# Antibody variants against a UspA domain-containing protein

The target, a UspA domain-containing protein from *Liquorilactobacillus vini*, whose residues carry no prefix: MMKENQPPQLLVCLSNSASNRQTLRLAADLAAGRQAKLSGIYISQSSTLVNDPGLLANFRLAEDLGMKITILYGTDRVHLLSEYAKQKKITTLIYERGYLKG

The starting antibody Fv, with heavy (H:) and light (L:) chains each numbered sequentially: VH: EVQLVQSGAEVKKPGESLKISCKASGYISDYNLIGWVRQMPGKGLEWMGIIDLGDSDTRYSPSFQGQVTISADKSISTAYLQWSSLKASDTAMYYCARVKIEGNAFEYWGQGTLVTVSS VL: DIQMTQSPSSLSASVGDRVTITCQASQDIINLLNWYQQKPGKAPKLLIYDVDDLETGVPSRFSGSGSGTDFTLTISSLQPEDIATYYCQQFDSNIRYTFGQGTKVEIK

Structure prediction before any mutation:
Amino acid sequence: MMKENQPPQLLVCLSNSASNRQTLRLAADLAAGRQAKLSGIYISQSSTLVNDPGLLANFRLAEDLGMKITILYGTDRVHLLSEYAKQKKITTLIYERGYLKG
Amino acid sequence: EVQLVQSGAEVKKPGESLKISCKASGYISDYNLIGWVRQMPGKGLEWMGIIDLGDSDTRYSPSFQGQVTISADKSISTAYLQWSSLKASDTAMYYCARVKIEGNAFEYWGQGTLVTVSS
Amino acid sequence: DIQMTQSPSSLSASVGDRVTITCQASQDIINLLNWYQQKPGKAPKLLIYDVDDLETGVPSRFSGSGSGTDFTLTISSLQPEDIATYYCQQFDSNIRYTFGQGTKVEIK
């Protein structure tokens, strides 16, 4: 099957912060306005298990907004995100201020 | 395509050590996680742990932490599962499987290594 | 700490029947749930990932659905080659995998 044109591919980064909820809603509005595909990504950097209600709430919101979520594991967040975005041909990366710095 | 080839069946006695292998071939991604799954005779599937073949970063199931060692040799795309002192209760089929990014599902499975531990 | 409980533990159905297998999580989970088929003496085979996405080469009679704590695998028209044990498997944000106990499907 040949694909002629694919819609823009928006990727939003998930975190456990309360401000992530605003980022998720903004990403959904942007995707709807552009008729874009929207997905979410979470990069787990710690081997220490954390039961984090804030993170779960943000995952739930992302799913309620129609996102499929990818979870990657590794210590180099920027590298993993860059490689994933290349592989999936992401056209727009959406993240909250400070996400890439920790 | 992706293939996972495991080392052959083992018959061992309690107290002996063992290292079994899982060689991955045909993969094309830098994100390369191999999981280990135990299946005791007549029982279901149990996740033991995963390892990133790229940097040997390893995550264990709480049930298997301290019971086995998972390791890798990046140069030959091989993951290992190792016991320092086998028990009769380690008798099982052991599978390796490669993780696909989507769903973090186990997409490709090795053929299994049967480990039998008896006096 | 998440447990996945499948229902039923076993079932017997006729060729052509609609078969439904459920998988229940002990608490809300994100929708990273996968389904596997394991025939006797064989390694498991991935059927469905991300709740409802079919793996390449899997017949369209297989489908998945659900969210939260309740997930379902459906075989719309059971075939003889579908005799197997089926497992659900959850993956969580702490990089942990949990399998259900399995559902054995037989032809009567």

All structures and outcomes here are computed predictions, and none has been measured in a laboratory.

## 1. H:Arg59Gly and L:Phe91Ile

In the starting design, our first baseline, H:Arg59 in CDR-H2 grazes the target's Ser46 and Tyr73, while L:Phe91 in CDR-L3 rests against Ile71. With glycine and isoleucine in their places, predicted affinity falls sharply.

No reliable binding arrangement emerges. Both edits remove bulk, and either could be responsible.

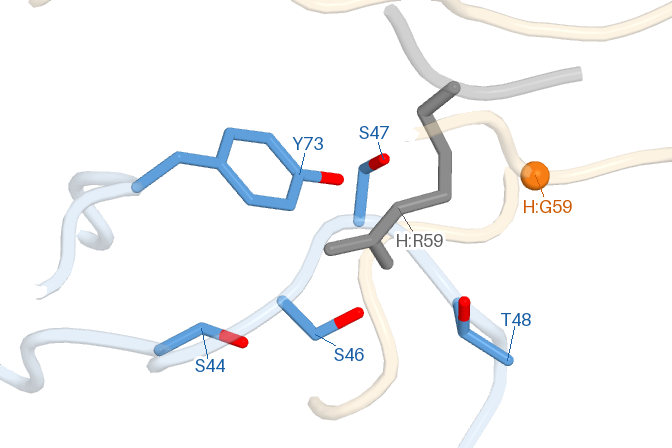
H:Arg59Gly near Ser44, Ser46 and Tyr73, with the old side chain gray, the new residue orange and target residues blue. Dashes in these pictures mark polar contacts in a single prediction; only those that persist from model to model count as bonds in the text.

## 2. H:Arg59Ser and L:Ile29Asp

H:Arg59 now becomes serine, and L:Ile29 in CDR-L1, whose backbone hydrogen-bonds to Arg60, becomes aspartate. Predicted affinity is far lower.

Again the complex cannot be modelled with confidence. Losing the arginine is common to both variants so far, but the accompanying edits leave its role uncertain.

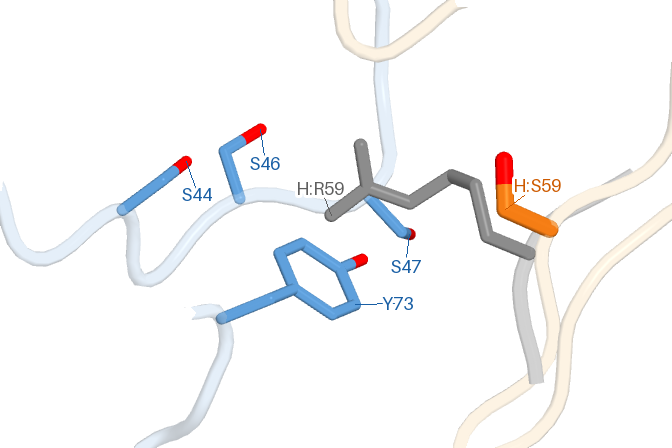
H:Arg59Ser beside Ser44, Ser46, Ser47 and Tyr73.

## 3. L:Ile29Thr

This edit alone puts a smaller, polar side chain at L:Ile29, the backbone partner of Arg60. Predicted affinity falls.

The hydrogen bond survives, but L:Asn31 loses its packing against Glu63, as does L:Asp50 against Lys68. Isoleucine may help shape the loop and position its neighbors.

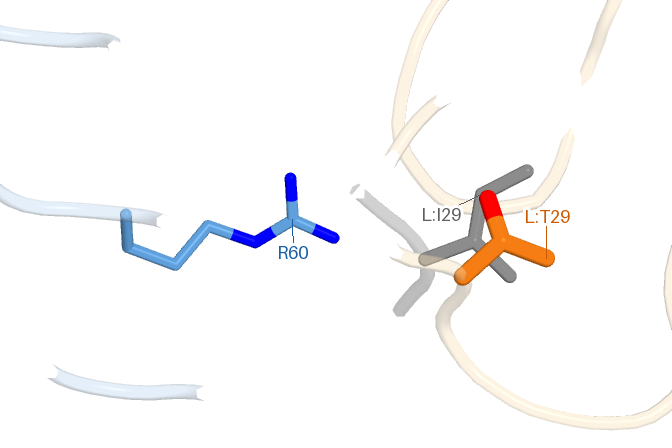
L:Ile29Thr with Arg60.

## 4. L:Ile30Asn and L:Asn94Val

L:Ile30 in CDR-L1 leans on Phe59. L:Asn94 in CDR-L3 lies against Leu49 and Val50 and hydrogen-bonds to the Val50 backbone. Replacing both brings a steep fall in predicted affinity.

The antibody's placement becomes uncertain. Asparagine is a poor hydrophobic partner for Phe59, and valine's side chain cannot hydrogen-bond, so either edit could contribute.

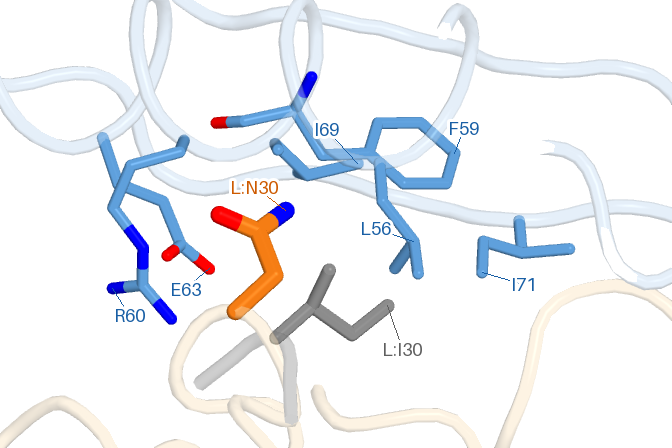
L:Ile30Asn laid onto the baseline's pose, near Phe59, Arg60, Glu63 and Ile69.

## 5. L:Ser93Gln

L:Ser93 in CDR-L3 sits against Tyr42 and Phe59. With glutamine here, predicted affinity rises, and this variant becomes the baseline.

L:Gln93 gives up Tyr42, keeps Phe59 and hydrogen-bonds to the backbone of Val50. Its extra length probably lets it touch the helix while its amide reaches the neighboring target loop.

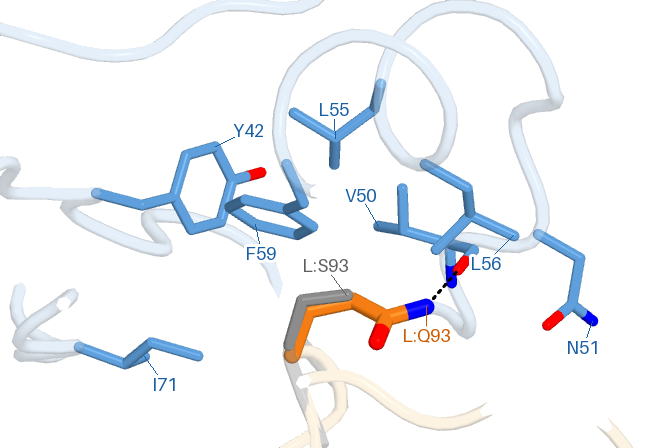
L:Ser93Gln among Tyr42, Val50, Asn51 and Phe59.

## 6. H:Ile50Tyr

H:Ile50 in CDR-H2 makes only glancing contact with Tyr73. Predicted affinity is much lower with tyrosine in its place.

There is no dependable model of the complex to inspect. The larger ring may crowd Tyr73 or the surrounding antibody loops, since a light contact does not imply spare room.

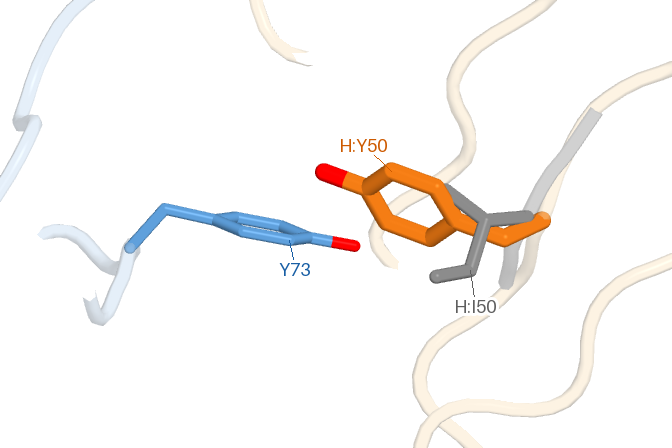
H:Ile50Tyr laid onto the baseline's pose, next to Tyr73.

## 7. L:Asp50Gly

L:Asp50 in CDR-L2 lies against Lys68 and hydrogen-bonds to it through its own backbone. Removing the side chain leaves predicted affinity essentially unchanged, and the baseline stays.

Glycine keeps that bond, and the H:Asp57 backbone gains one to Tyr73. The aspartate side chain seems dispensable, perhaps because L:Asp52 and L:Asp53 already offer Lys68 negative charge.

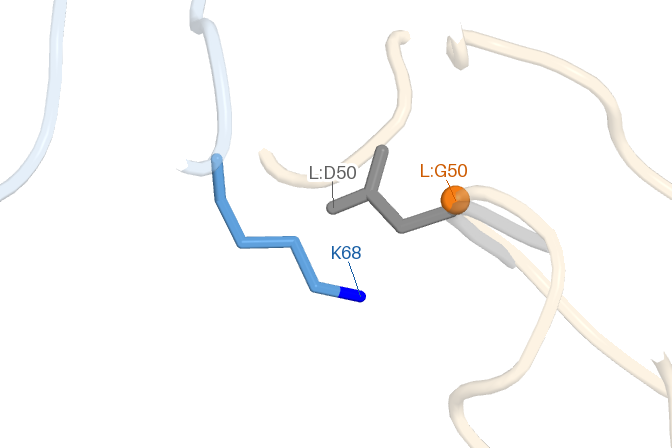
L:Asp50Gly with Lys68.

## 8. H:Tyr31Trp and H:Glu102Ile

H:Tyr31 in CDR-H1 nestles against Leu72 and Leu80 and hydrogen-bonds to the Tyr73 backbone. H:Glu102 in CDR-H3 forms a salt bridge with Lys88. When both change, predicted affinity falls a long way.

No trustworthy pose is found. Tryptophan is bulkier and lacks the hydroxyl, while isoleucine cannot form a salt bridge, and these effects cannot be separated.

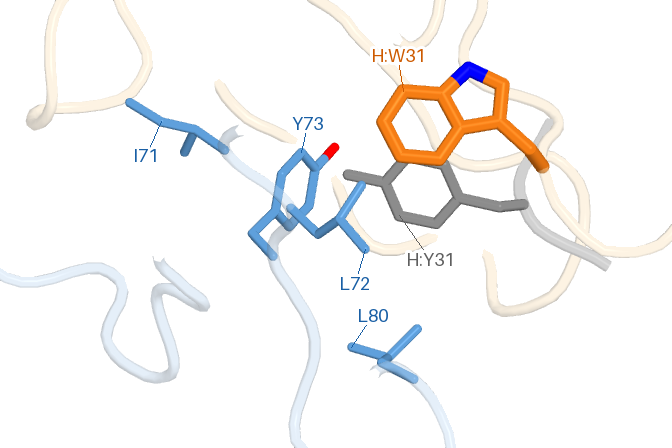
H:Tyr31Trp laid onto the baseline's pose, near Leu72, Tyr73 and Leu80.

## 9. L:Asp92Glu

L:Asp92 in CDR-L3 just brushes Ile71. Glutamate keeps the charge on a longer side chain, and predicted affinity is lower.

L:Glu92 skims Tyr73 instead, and H:Asp57 stops packing against that tyrosine. These small changes offer no clear explanation.

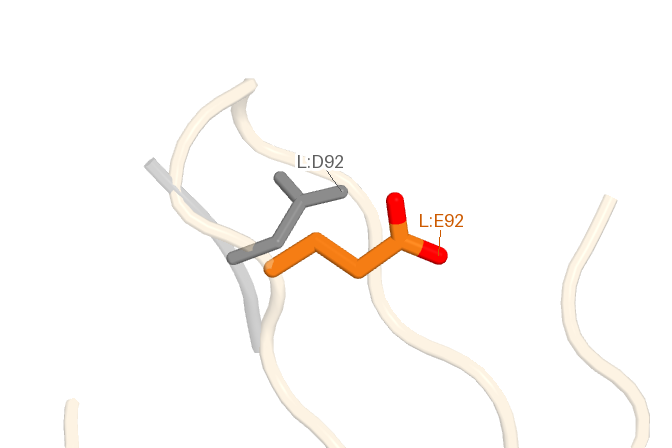
L:Asp92Glu, with no target residue close enough to be drawn.

## 10. L:Gln93Ser and L:Ile95Pro

L:Gln93, which touches Phe59 and bonds to Val50, returns to serine. L:Ile95, which lies against Ser44 and Tyr73, becomes proline. Predicted affinity falls steeply.

The antibody shifts on the target. Serine contacts Tyr42 and bonds to Ser44 through its backbone, while proline keeps only Tyr73. L:Ile30 gains Leu56, but CDR-L1 loses backbone bonds to Arg60 and Glu63, and H:Arg59 loses contact with Ser47. Undoing the glutamine edit probably contributes, and proline's own effect is unresolved.

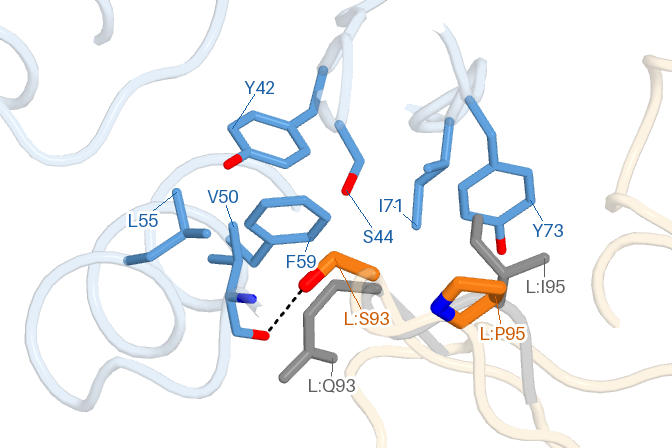
L:Gln93Ser and L:Ile95Pro near Tyr42, Ser44, Val50, Phe59 and Tyr73.

## 11. L:Ile29Lys and L:Asp50Glu

These edits replace L:Ile29, whose backbone bonds to Arg60, and L:Asp50, which touches Lys68 and bonds to it likewise. Together they give a far lower predicted affinity.

Both backbone bonds persist, L:Glu50 adds a hydrogen bond to Thr70, and minor contacts change elsewhere. However, L:Asn31 loses its packing and backbone bond with Glu63. The echo of variant 3 casts suspicion on position L:29, although neither edit is isolated.

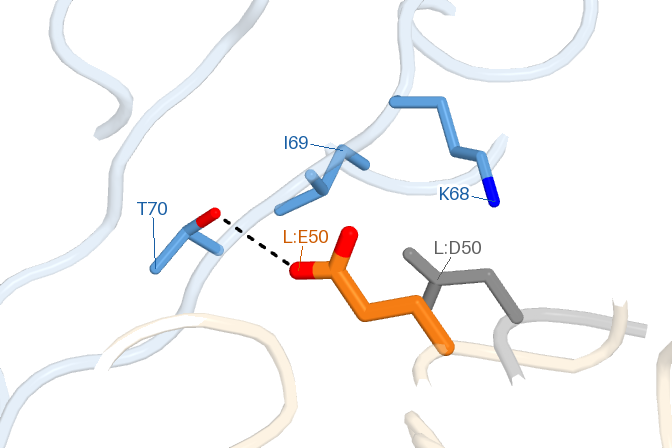
L:Asp50Glu beside Lys68, Ile69 and Thr70.

## 12. L:Gln93Lys

Lysine replaces L:Gln93, the residue linking Phe59 and the Val50 backbone. Predicted affinity falls.

L:Lys93 lies along Leu55 and Phe59 but makes no bond to Val50, and new hydrogen bonds from H:Asp57 and H:Arg59 to Tyr73 do not compensate. Length alone appears insufficient, and a neutral amide probably suits this partly hydrophobic site better than a charge.

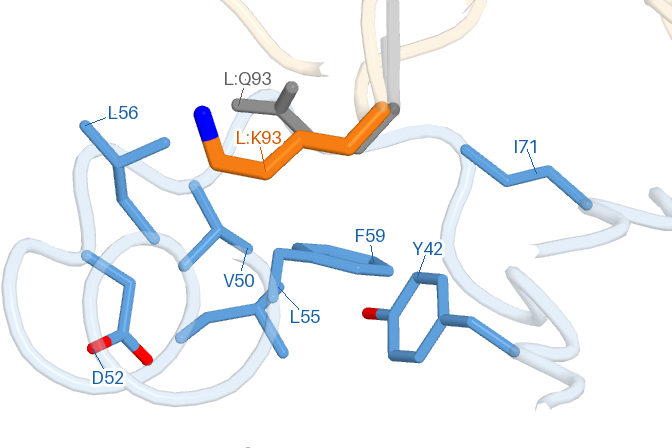
L:Gln93Lys near Val50, Leu55, Leu56 and Phe59.

## 13. L:Ile30Phe

L:Ile30, resting on Phe59, is enlarged to an aromatic residue. Predicted affinity is higher, and this variant takes over as the baseline.

The ring spreads across Phe59, Arg60 and Glu63 on the helix and Ile69 on the adjacent strand. This broader packing likely outweighs the backbone bonds that L:Ile29 and L:Asn31 lose to Arg60 and Glu63. The heavy chain also gains contacts with His79 and Tyr73.

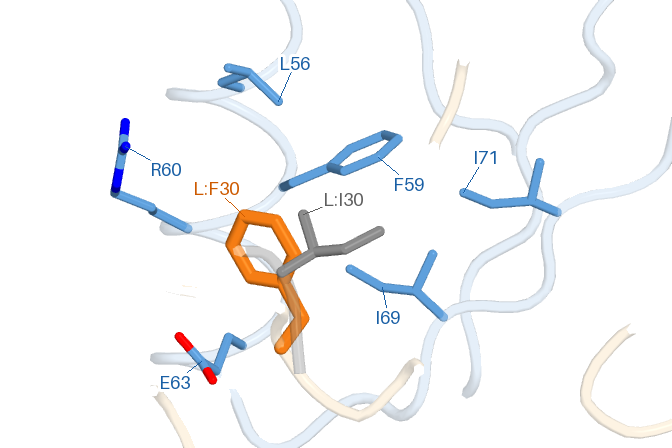
L:Ile30Phe against Phe59, Arg60, Glu63 and Ile69.

## 14. H:Asp30Ser

H:Asp30 in CDR-H1 hydrogen-bonds to His79 but sits near the similarly negative Glu83. With serine, predicted affinity holds about level, so the baseline keeps aspartate.

Serine makes only faint contact with either residue. Relief from repulsion may cancel the lost bond, or this position may simply matter little.

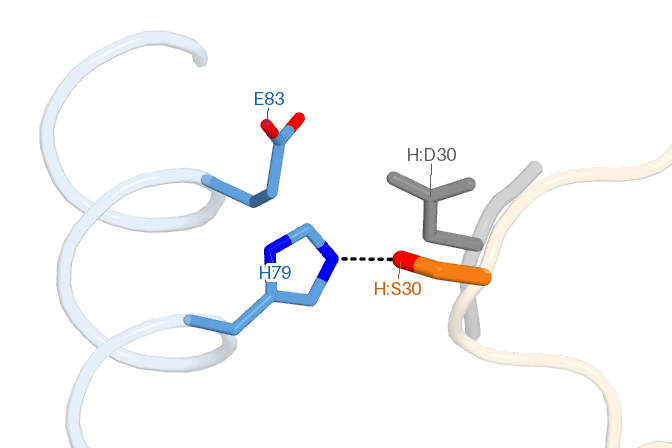
H:Asp30Ser with His79 and Glu83.

## 15. H:Val99Ile and L:Ile95Pro

H:Val99 in CDR-H3 has no consistent contact with the target, while L:Ile95 touches Ser44 and Tyr73. With both edits, predicted affinity rises, and both are carried forward.

H:Ile99 still stays off the target, and L:Pro95 meets Ser47 and Tyr73. In CDR-H2, H:Ile50 settles against Tyr73, and H:Asp55 and H:Asp57 engage Thr75, while the heavy-chain contacts gained in variant 13 disappear. The loops may be subtly repositioned, but neither edit can take the credit alone. Unlike in variant 10, proline is accompanied by L:Gln93, L:Phe30 and H:Ile99, so context may matter.

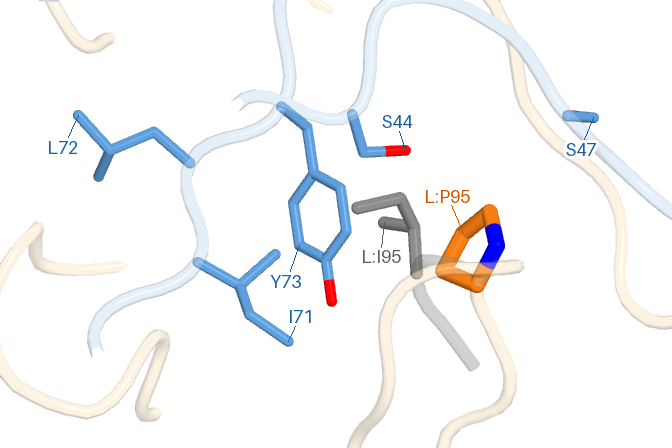
L:Ile95Pro near Ser44, Ser47 and Tyr73.

## The resulting design

Variant 15 is the best overall, combining L:Ile30Phe, L:Ser93Gln, L:Ile95Pro and H:Val99Ile. Its predicted affinity is far higher than the starting design's, and its interface is modelled with confidence.

Its sequence: VH: EVQLVQSGAEVKKPGESLKISCKASGYISDYNLIGWVRQMPGKGLEWMGIIDLGDSDTRYSPSFQGQVTISADKSISTAYLQWSSLKASDTAMYYCARIKIEGNAFEYWGQGTLVTVSS VL: DIQMTQSPSSLSASVGDRVTITCQASQDIFNLLNWYQQKPGKAPKLLIYDVDDLETGVPSRFSGSGSGTDFTLTISSLQPEDIATYYCQQFDQNPRYTFGQGTKVEIK

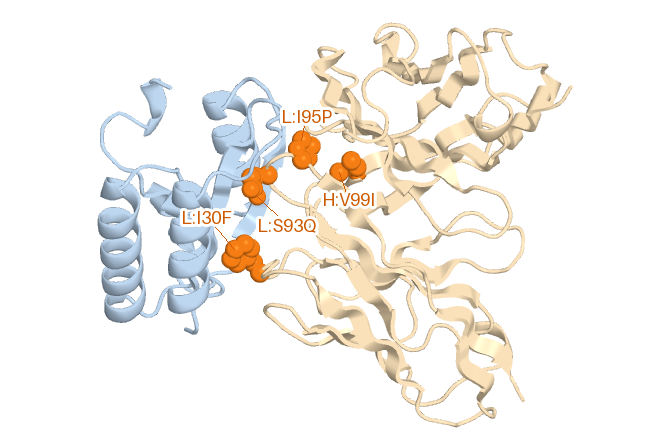
The whole final complex, with the target pale blue, the antibody pale orange and side chains that differ from the start as orange spheres.

## What this target favors

The predictions most clearly favor an aromatic ring at L:30, covering the patch around Phe59 and Ile69, and glutamine over serine or lysine at L:93. In the final model, that glutamine lies against Tyr42 and Leu55 and hydrogen-bonds to Asn51. Proline at L:95 and isoleucine at H:99 are supported only as a pair in this setting.

The strand from Ile71 to Tyr73 is the center of the modelled interface. L:Leu32 covers Ile71, H:Tyr31 and H:Ile101 cover Leu72, and residues including H:Ile50, L:Pro95 and L:Tyr97 surround Tyr73. Around this largely hydrophobic core, H:Arg59 bonds to Ser44, L:Asn94 to Thr48 and Asn51, and H:Glu102 pairs with Lys88. These polar residues, like H:Tyr31 and L:Phe91, look worth keeping, although they were changed only in paired edits.

The predictions disfavor tyrosine at H:50, glutamate at L:92 and polar replacements for L:Ile29, even though none of the original side chains grips the target closely. Glycine at L:50 and serine at H:30 are tolerated but bring no predicted gain.